# Two helices against a nuclease: which side chains matter?

## The target and its site

What is the target? It is a nuclease, an enzyme that cuts nucleic acids, and the chain shown may be one domain of it.

Target sequence: MYEYQARLMNVVDGDTFDVTVDLGFRIHREIRLRLGGIDTHETHGVPKDSEEYQKGMEEKQFVETWFENVGPDEQEWPFVIRTEKTGKFGRYIAEVERKADGGILNDDLVTEFGDEIRYPE

What is the binder? It is a 63-residue miniprotein that meets the target with two helices.

Starting design: SNNMSPAEIERRIEALRRIAIGLVRQLKDYHRNGIKSEGDQEDFDMLEAMLKNKLAAMRALAQ

Structure prediction before any mutation:
């Protein structure tokens, strides 16, 4: 399992994010992450008055707040991602840790939403 | 803090159990549909590694 320091670029939805990772030697790479073990509700391609959209936006807002909670000290690299991918293709299935408190986003989402998190069939 | 209450330990174990169920469901999807690419194999390996880690963490908290 590989570990990279990271900072957030964009939250796509509750389980998908764009991050910048630090590879060392002043080399950075932009990658898309997918949280392992979670399948949040969709916020794209669904009606905005649907339960799917409403739950997806709640999950997305929780995640946005989670990424903002980086502690009082300014950190250039507030997060750590863990993955088995070596960077060959598109999205990376990952676990995301917040350095400030050691929180794991994958676990914190399940703690917050419980049975309301959609699981893969 | 490093000193978790019994109630906090139980909440932690429950959260780990729920994420492990999600990981198992994702792994079953690969089993059902097959691994069709190098990317699928890497995704499967990550999910499996995560599951092993969550199960180990649950055992450590339980004892």
């Amino acid at each position: 399992m590989y570990e990279y320091q990271a900072r957030l670029m964009n939250v796509v939805d509750g389980d998908t994010f764009d991050v910048t990772v630090d590879l060392g030697f002043r080399i950075h790479r932009e990658i898309r992450l997918r949280l392992g073990g979670i399948d949040t509700h969709e916020t794209h391609g669904v009606p905005k008055d649907s339960e799917e959209y409403q739950k997806g936006m709640e999950e997305k807002q929780f995640v946005e707040t989670w990424f903002e909670n980086v502690g009082p000290d300014e950190q250039e690299w507030p997060f750590v991602i863990r993955t088995e991918k070596t960077g060959k293709f598109g999205r990376y299935i990952a676990e995301v840790e917040r350095k400030a408190d050691g929180g794991i986003l994958n676990d914190d989402l399940v703690t917050e939403f419980g049975d309301e998190i959609r699981y893969p069939e | 803090s490093n000193n978790m209450s019994p109630a906090e330990i139980e909440r932690r174990i429950e959260a780990l159990r729920r994420i492990a169920i999600g990981l198992v469901r994702q792994l079953k999807d690969y089993h059902r549909n097959g691994i069709k690419s190098e990317g699928d194999q890497e995704d499967f390996d990550m999910l499996e590694a995560m599951l092993k880690n969550k199960l180990a963490a649950m055992r450590a908290l339980a004892q």

Where does it sit? Helix 1 of the binder runs along a target helix containing Asn106, Asp107 and Val110, and reaches the loop at Gly36 and Gly37. Helix 2 lies over target strands bearing Thr83, Ile93 and Glu95, with Met1 and Lys85 nearby. Charge pairs frame the site: the binder's Arg18 with the target's Asp115, Asp43 with Lys85, and Lys54 with Glu95 and Asp107.

How are the mutations judged? Each step changes the parent sequence, meaning the best design so far, and a better variant becomes the new parent. Nothing here has been tested at the bench; structures and outcomes alike are model predictions.

## The glycine loop and the face of helix 2

Step 1. I was wondering whether you might tell me if changing glutamine 26 to arginine and glutamate 38 to glutamine makes this a weaker predicted binder of the target.

Result: Yes, a far weaker one by prediction, so the parent sequence stays. In the parent, the side chain of Gln26 hydrogen-bonds to the backbone of the target's Gly37 and rests on Pro120, while Glu38 has no steady partner. The variant gets no reliable placement, so its new contacts cannot be read. Perhaps a charged side chain suits the Gln26 spot poorly.

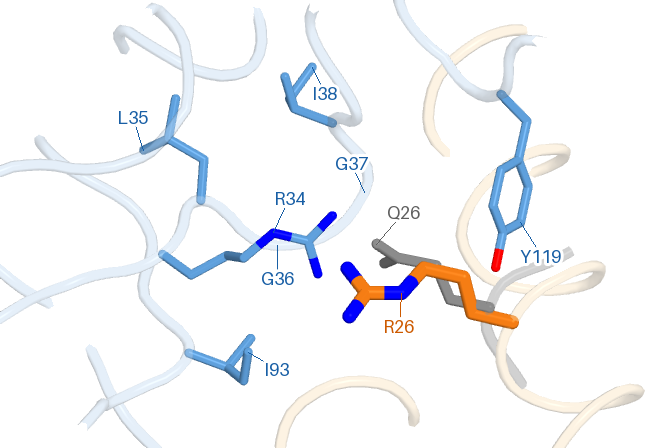
Close-up of glutamine 26 to arginine, with the old side chain gray, the new one orange and target residues, including Gly37 and Tyr119, blue. Here and below, any dashes link polar atoms that lie close in one sampled model; the text goes by what most predictions agree on, which may be fewer bonds.

Step 2. Do asparagine 53 to isoleucine and alanine 57 to methionine leave predicted binding intact?

Result: No, they are predicted to impair it severely, and the parent is kept. Asn53 only grazes the target's Met1, and Ala57 touches nothing steadily. The model cannot place the variant with confidence, and the old contacts do not explain so large a drop.

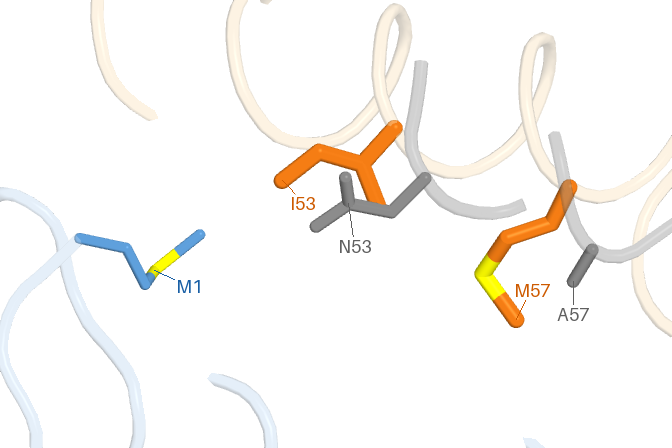
Close-up of asparagine 53 to isoleucine and alanine 57 to methionine, with the target's Met1.

Step 3. If isoleucine 19 to valine, methionine 46 to valine, alanine 49 to valine and lysine 52 to alanine were made together, would you expect a stronger or weaker binder?

Result: Much weaker, the model predicts, so the parent is unchanged. Ile19 lies against the target's Gly37, Ile38, Asn106 and Val110, and Met46 covers Met1, Thr83, Glu84, Ile93 and Ala94. Ala49 makes only light contact, and Lys52 none. With no trustworthy pose for the variant, the four mutations cannot be told apart.

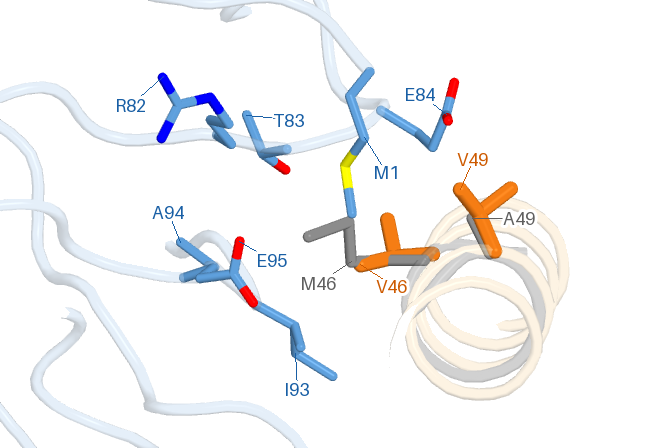
Close-up of methionine 46 to valine and alanine 49 to valine, with target residues including Met1, Thr83, Glu84 and Ile93.

## Around Met1, Gly36 and Asp115

Step 4. Is the variant with aspartate 29 to alanine, histidine 31 to arginine and methionine 50 to leucine predicted to be worse at binding the target than the parent sequence?

Result: No, it is predicted to be better, and it becomes the new parent. Residue 50 moves from the target's Gly36 to Met1 and Glu95. Ala29 now grazes Tyr119, where Asp29 had no steady contact; residue 31 has none before or after. Elsewhere, the binder's Ile21 settles on Arg118, and Arg25 hydrogen-bonds to the backbone of Tyr119 despite lying near the like charge of Arg118. These gains may account for the improvement, but the three mutations came together.

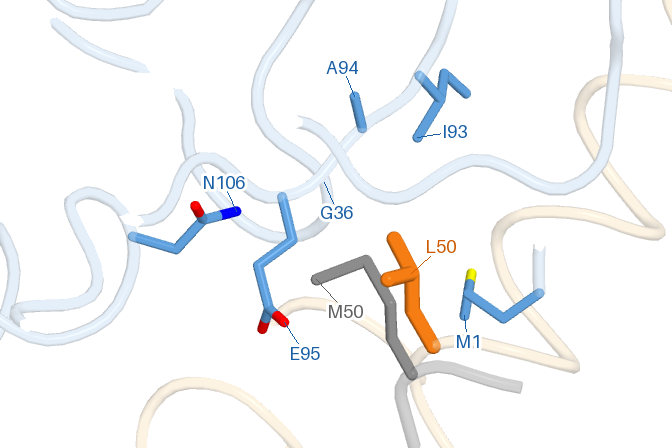
Close-up of methionine 50 to leucine, with target residues including Met1, Gly36 and Glu95.

Step 5. Describe how the variant with arginine 18 to tyrosine and leucine 23 to asparagine is predicted to bind, compared with the parent sequence.

Result: It is expected to bind far more weakly, so the parent remains. Arg18 forms a salt bridge with the target's Asp115 and lies on Val110; Leu23 covers Gly36 and Gly37. No dependable pose emerges for the variant. A likely reason is that tyrosine cannot replace the positive charge, while asparagine is more polar than leucine.

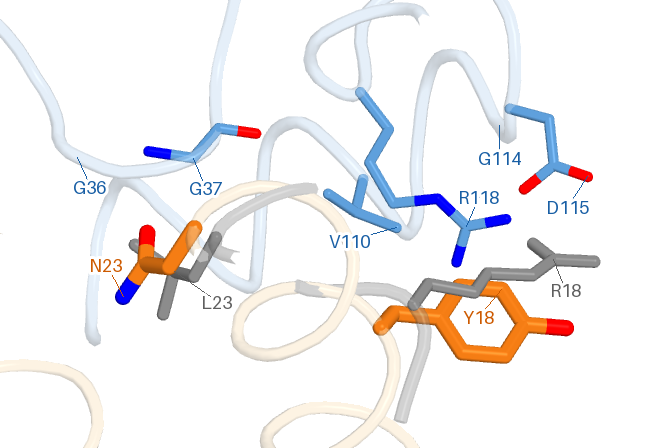
Close-up of arginine 18 to tyrosine and leucine 23 to asparagine, with target residues including Gly36, Gly37, Val110 and Asp115.

## The Lys85 strand and the two acids

Step 6. I was wondering whether you might tell me if glutamate 42 to tyrosine, leucine 47 to phenylalanine and lysine 54 to arginine make a weaker predicted binder.

Result: Yes, a much weaker one is predicted, and the parent stands. Glu42 lies along the target's Lys85, Leu47 against Ile93, and Lys54 pairs with both Glu95 and Asp107. The variant's placement is too uncertain to interpret. Arginine keeps the charge of lysine, so lost charge there is not the answer; the two bulky aromatic rings may fit badly.

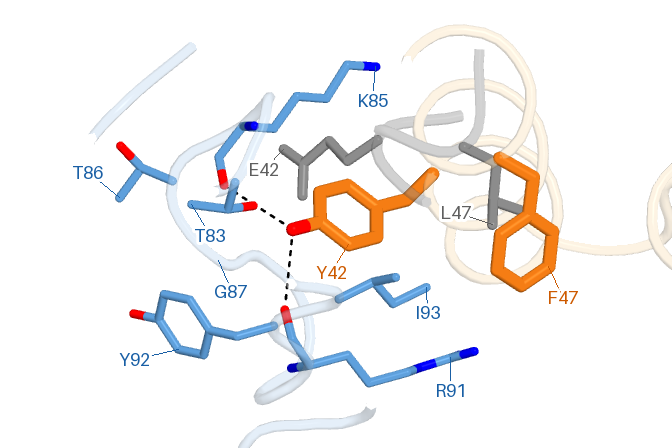
Close-up of glutamate 42 to tyrosine and leucine 47 to phenylalanine, with target residues including Lys85 and Ile93.

Step 7. Do isoleucine 19 to leucine, glutamine 26 to lysine, glutamate 38 to aspartate and lysine 54 to arginine leave predicted binding intact?

Result: No, binding is predicted to suffer badly, and the parent is retained. Ile19 touches the target's Ile38, Asn106 and Val110; Gln26 holds the Gly37 backbone and touches Tyr119; Glu38 pairs with Lys88; Lys54 pairs with Glu95 and Asp107. The variant has no confident position. Three of these swaps are conservative, and the contacts do not show which of the four does the harm.

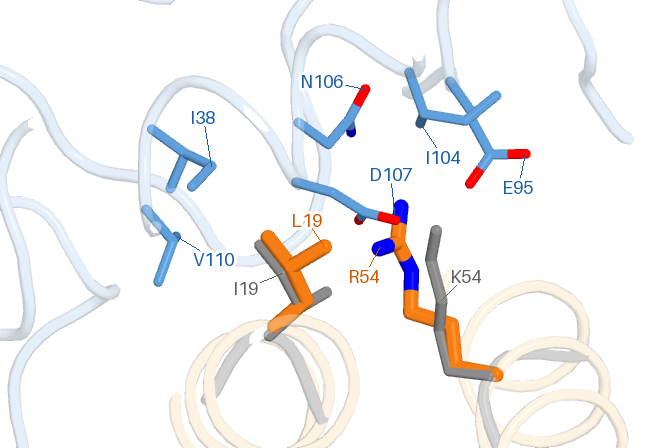
Close-up of isoleucine 19 to leucine and lysine 54 to arginine, the variant laid onto the earlier design's pose, with target residues including Ile38, Glu95 and Asp107.

Step 8. If arginine 32 to methionine, glutamate 38 to aspartate, glutamate 42 to arginine and leucine 50 to tyrosine were made, would the predicted binder be stronger or weaker?

Result: Far weaker, according to the model, so nothing carries forward. Arg32 grazes the target's Glu121, Glu38 pairs with Lys88, Glu42 lies on Lys85, and Leu50 sits on Met1 and Glu95. Again, the model commits to no pose. One plausible problem is arginine 42, which would bring positive charge towards Lys85.

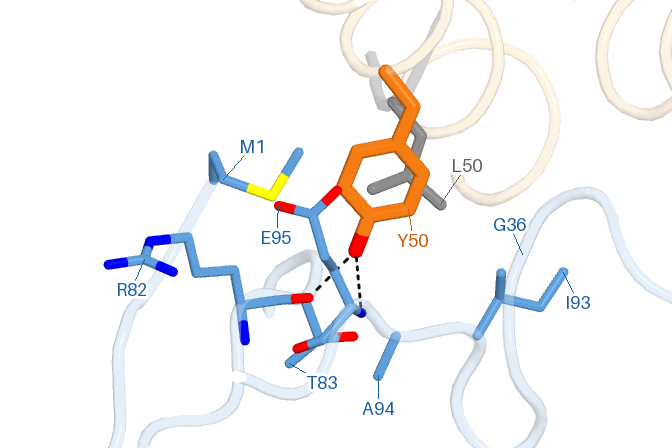
Close-up of leucine 50 to tyrosine, with target residues including Met1, Ile93 and Glu95.

## Helix 2 over Thr83, Glu84 and Ile93

Step 9. Is the variant with glutamate 42 to alanine and methionine 46 to valine predicted to bind worse than the parent sequence?

Result: No, it is predicted to bind far better, and it is the new parent. Residue 42 shifts from the target's Lys85 to Glu84. Val46 keeps the contacts of Met46 with Thr83, Glu84 and Ile93, and the binder's Ala49 now rests on Met1. Smaller side chains may allow a better fit here, though such modest contact changes do not fully explain a large gain.

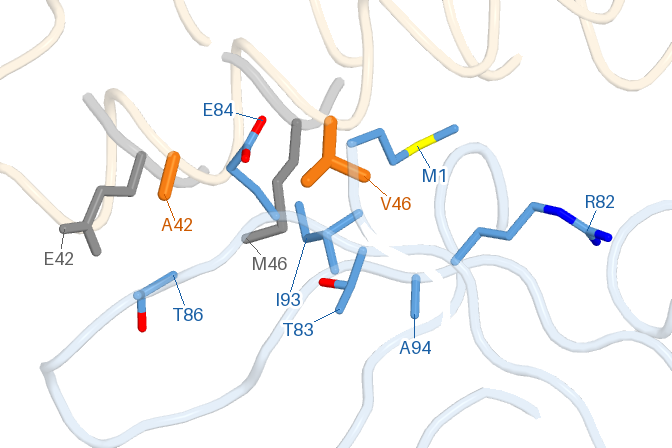
Close-up of methionine 46 to valine and glutamate 42 to alanine, with target residues including Met1, Thr83, Glu84 and Ile93.

## The edge at Arg118 and Tyr119

Step 10. Describe how the variant with glycine 22 to serine and alanine 42 to glutamate is predicted to bind, compared with the parent sequence.

Result: It is predicted to bind much more weakly, so the parent holds. Ser22 does gain hydrogen bonds to the backbone of the target's Gly37 and Tyr119, Glu42 returns to Lys85 and also meets Thr86, and Gln26 gains a hydrogen bond to Tyr119. But Arg18 loses its salt bridge with Asp115, Ile19 leaves Asn106, and Ile21 leaves Arg118. Those losses may outweigh the new polar contacts.

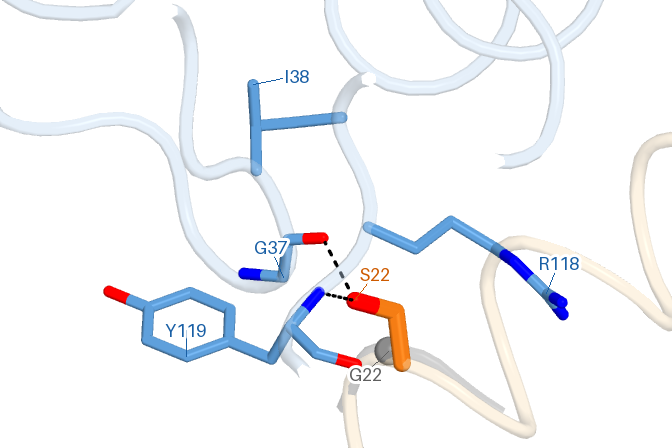
Close-up of glycine 22 to serine, with target residues including Gly37, Arg118 and Tyr119.

Step 11. I was wondering whether you might tell me if glutamine 26 to asparagine and alanine 29 to lysine make a weaker predicted binder.

Result: Yes, the prediction is for far weaker binding, and the parent is kept. Gln26 bonds to the Gly37 backbone and touches the target's Tyr119, which Ala29 merely brushes. The variant cannot be placed reliably. Asparagine is shorter than glutamine and may fail to keep the Gly37 bond.

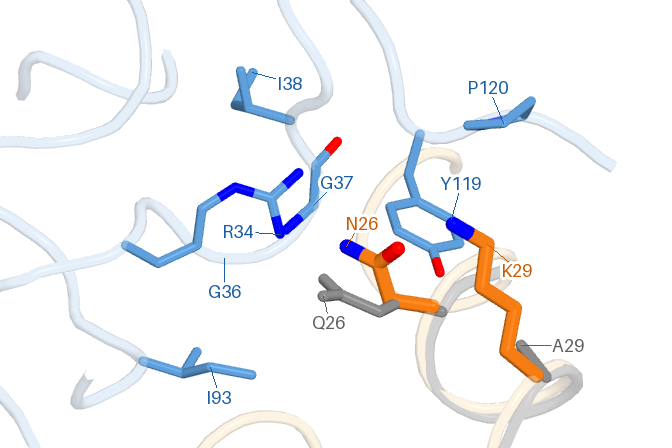
Close-up of glutamine 26 to asparagine and alanine 29 to lysine, the variant laid onto the earlier design's pose, with target residues including Gly37 and Tyr119.

## Helix 1 from the glycine loop to Asp107

Step 12. Do isoleucine 19 to valine, leucine 23 to serine and alanine 49 to arginine leave predicted binding intact?

Result: No, they are predicted to impair it, plainly though not drastically, and the parent stays. Val19 keeps the target's Asn106 but loses Gly37 and Ile38, and Ser23 only skims Gly37. Arg49 stays on Met1 and adds a salt bridge with Glu84. Elsewhere, Arg18 gains hydrogen bonds to the backbone of Gly114 and Ile117, and Ala15 meets Val110, while Ile21 loses Arg118 and Arg25 loses the Tyr119 backbone. Serine's small, polar side chain may cover the glycines poorly.

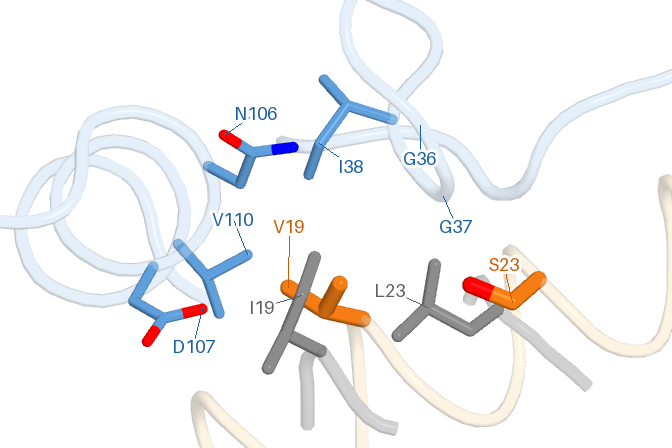
Close-up of isoleucine 19 to valine and leucine 23 to serine, with target residues including Gly36, Gly37 and Asn106.

Step 13. If glutamine 26 to arginine and aspartate 43 to asparagine were made, would you expect a stronger or weaker binder?

Result: Much weaker, by prediction, so the parent is unchanged. Gln26 holds the target's Gly37 backbone and Asp43 rests on Ile93. The variant yields no pose worth reading. Both mutations make the binder more positive, which may not suit these spots.

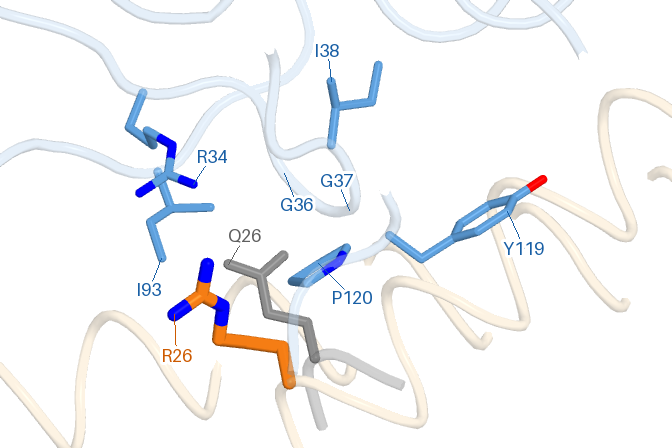
Close-up of glutamine 26 to arginine, with target residues including Gly37, Tyr119 and Pro120.

Step 14. Is the variant with arginine 12 to tryptophan, glutamine 26 to asparagine, aspartate 45 to glutamine and leucine 47 to phenylalanine predicted to bind worse than the parent sequence?

Result: Yes, far worse in the model, and the parent remains. Arg12 lightly touches the target's Asp107 and Asp45 lightly touches Glu84; Gln26 bonds to Gly37, and Leu47 lies on Ile93. The variant's position is unresolved. Losing the Gly37 bond could contribute, but four mutations are mixed here.

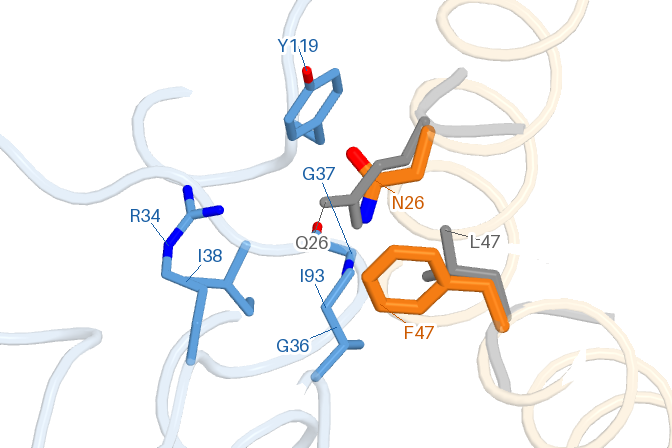
Close-up of glutamine 26 to asparagine and leucine 47 to phenylalanine, the variant laid onto the earlier design's pose, with target residues including Gly37 and Ile93.

## Glu84 and the Asp107 to Thr111 helix

Step 15. Describe how the variant with glutamate 8 to glutamine, arginine 12 to lysine, isoleucine 19 to valine and aspartate 45 to lysine is predicted to bind, compared with the parent sequence.

Result: It is predicted to bind more tightly, and it becomes the parent. Lys45 forms a salt bridge with the target's Glu84, which Asp45 only grazed. Val19 trades Gly37, Ile38 and Asn106 for Asp107 and Val110. Lys12 still just reaches Asp107, and residue 8 has no steady contact either way. Replacing like charges with opposite ones at Glu84 is a likely help, though not an isolated one.

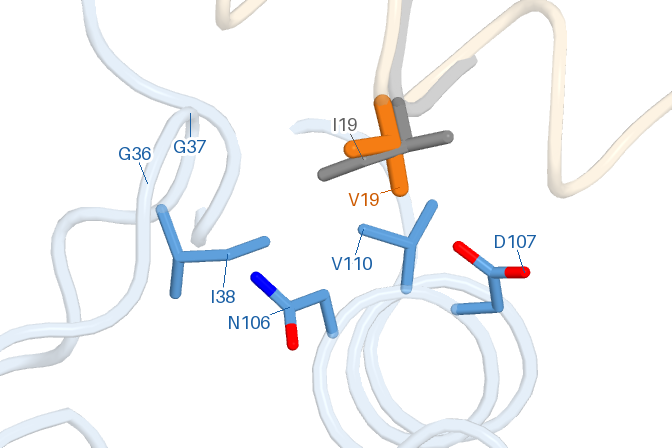
Close-up of isoleucine 19 to valine, with target residues including Gly37, Asn106, Asp107 and Val110.

Step 16. I was wondering whether you might tell me if alanine 15 to threonine and leucine 23 to isoleucine make a weaker predicted binder.

Result: Not weaker, just about equivalent in the prediction, so the parent is kept. Thr15 settles on the target's Asp107 and Val110 and hydrogen-bonds to Thr111, where Ala15 had only light contact. Ile23, however, touches Gly36 and Gly37 more lightly than Leu23 did. The gain and the loss may cancel.

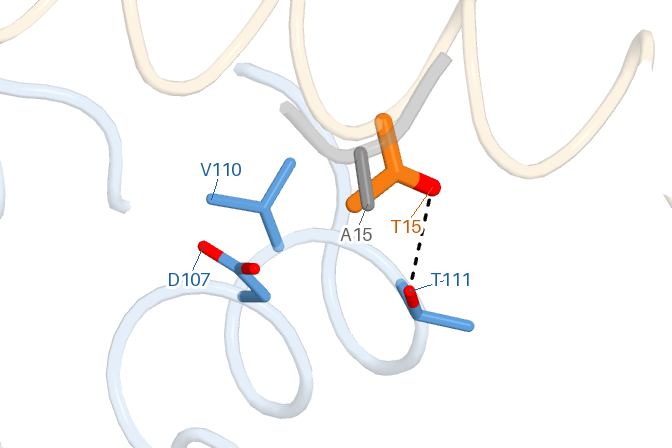
Close-up of alanine 15 to threonine, with the target's Asp107, Val110 and Thr111.

Step 17. Do leucine 16 to glutamate, glutamate 38 to asparagine and lysine 54 to alanine leave predicted binding intact?

Result: No, they are predicted to impair it greatly, and the parent stands. Leu16 brushes the target's Asp107, Glu38 brushes Gly87, and Lys54 pairs with Glu95 and Asp107. No confident placement is found. Alanine cannot make Lys54's salt bridges, and glutamate 16 would add negative charge near Asp107; either may hurt.

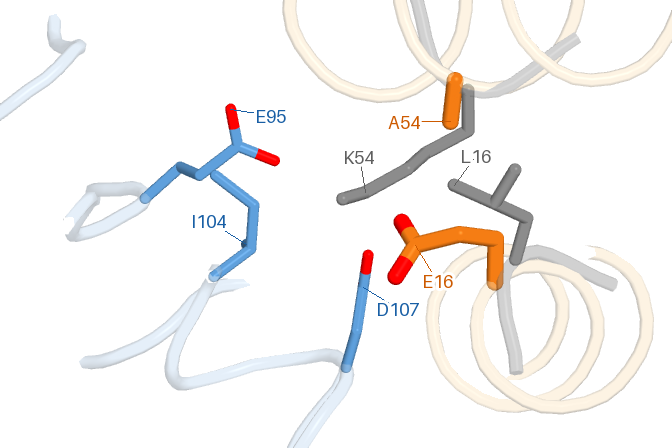
Close-up of leucine 16 to glutamate and lysine 54 to alanine, the variant laid onto the earlier design's pose, with the target's Glu95, Ile104 and Asp107.

## The whole interface

Which design is best overall? It is the variant from step 15, predicted to be far better than the starting design.

Final design: SNNMSPAQIERKIEALRRVAIGLVRQLKAYRRNGIKSEGDQADFKVLEALLKNKLAAMRALAQ

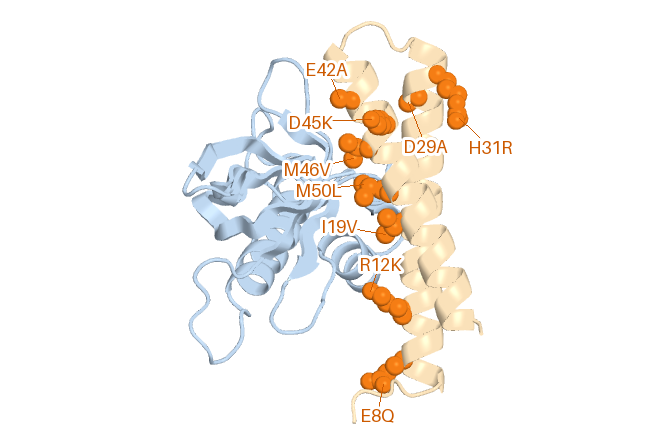
The whole final complex, with the target pale blue, the binder pale orange and the side chains that differ from the start shown as orange spheres.

## What this target wants from a binder

Which positions of helix 1 carry the interface? The predictions favor arginine 18 opposite the target's Asp115, and a greasy residue at 23 over Gly36 and Gly37: leucine and isoleucine hold up, while asparagine and serine appear only in weaker variants. Glutamine 26 looks hard to replace, since arginine, lysine and asparagine all occur in far weaker combinations. Arginine 25 adds a bond to the Tyr119 backbone and a salt bridge with Glu121. Valine 19 appears in both better and worse variants, so its value depends on its companions.

And helix 2? The predictions favor lysine 54 between Glu95 and Asp107, lysine 45 facing Glu84, and aspartate 43 near Arg91 and Ile93. Leucine suits positions 47 and 50, over Ile93 and Met1. Alanine 42 and valine 46 belong to the largest single gain, although valine 46 also occurs in a failed set.

What is best avoided? Probably aromatic rings at 42, 47 and 50, positive charge facing Lys85, and negative charge facing Asp107 or Glu84. Because the mutations always came in groups, each of these lessons is a lean, not a proof.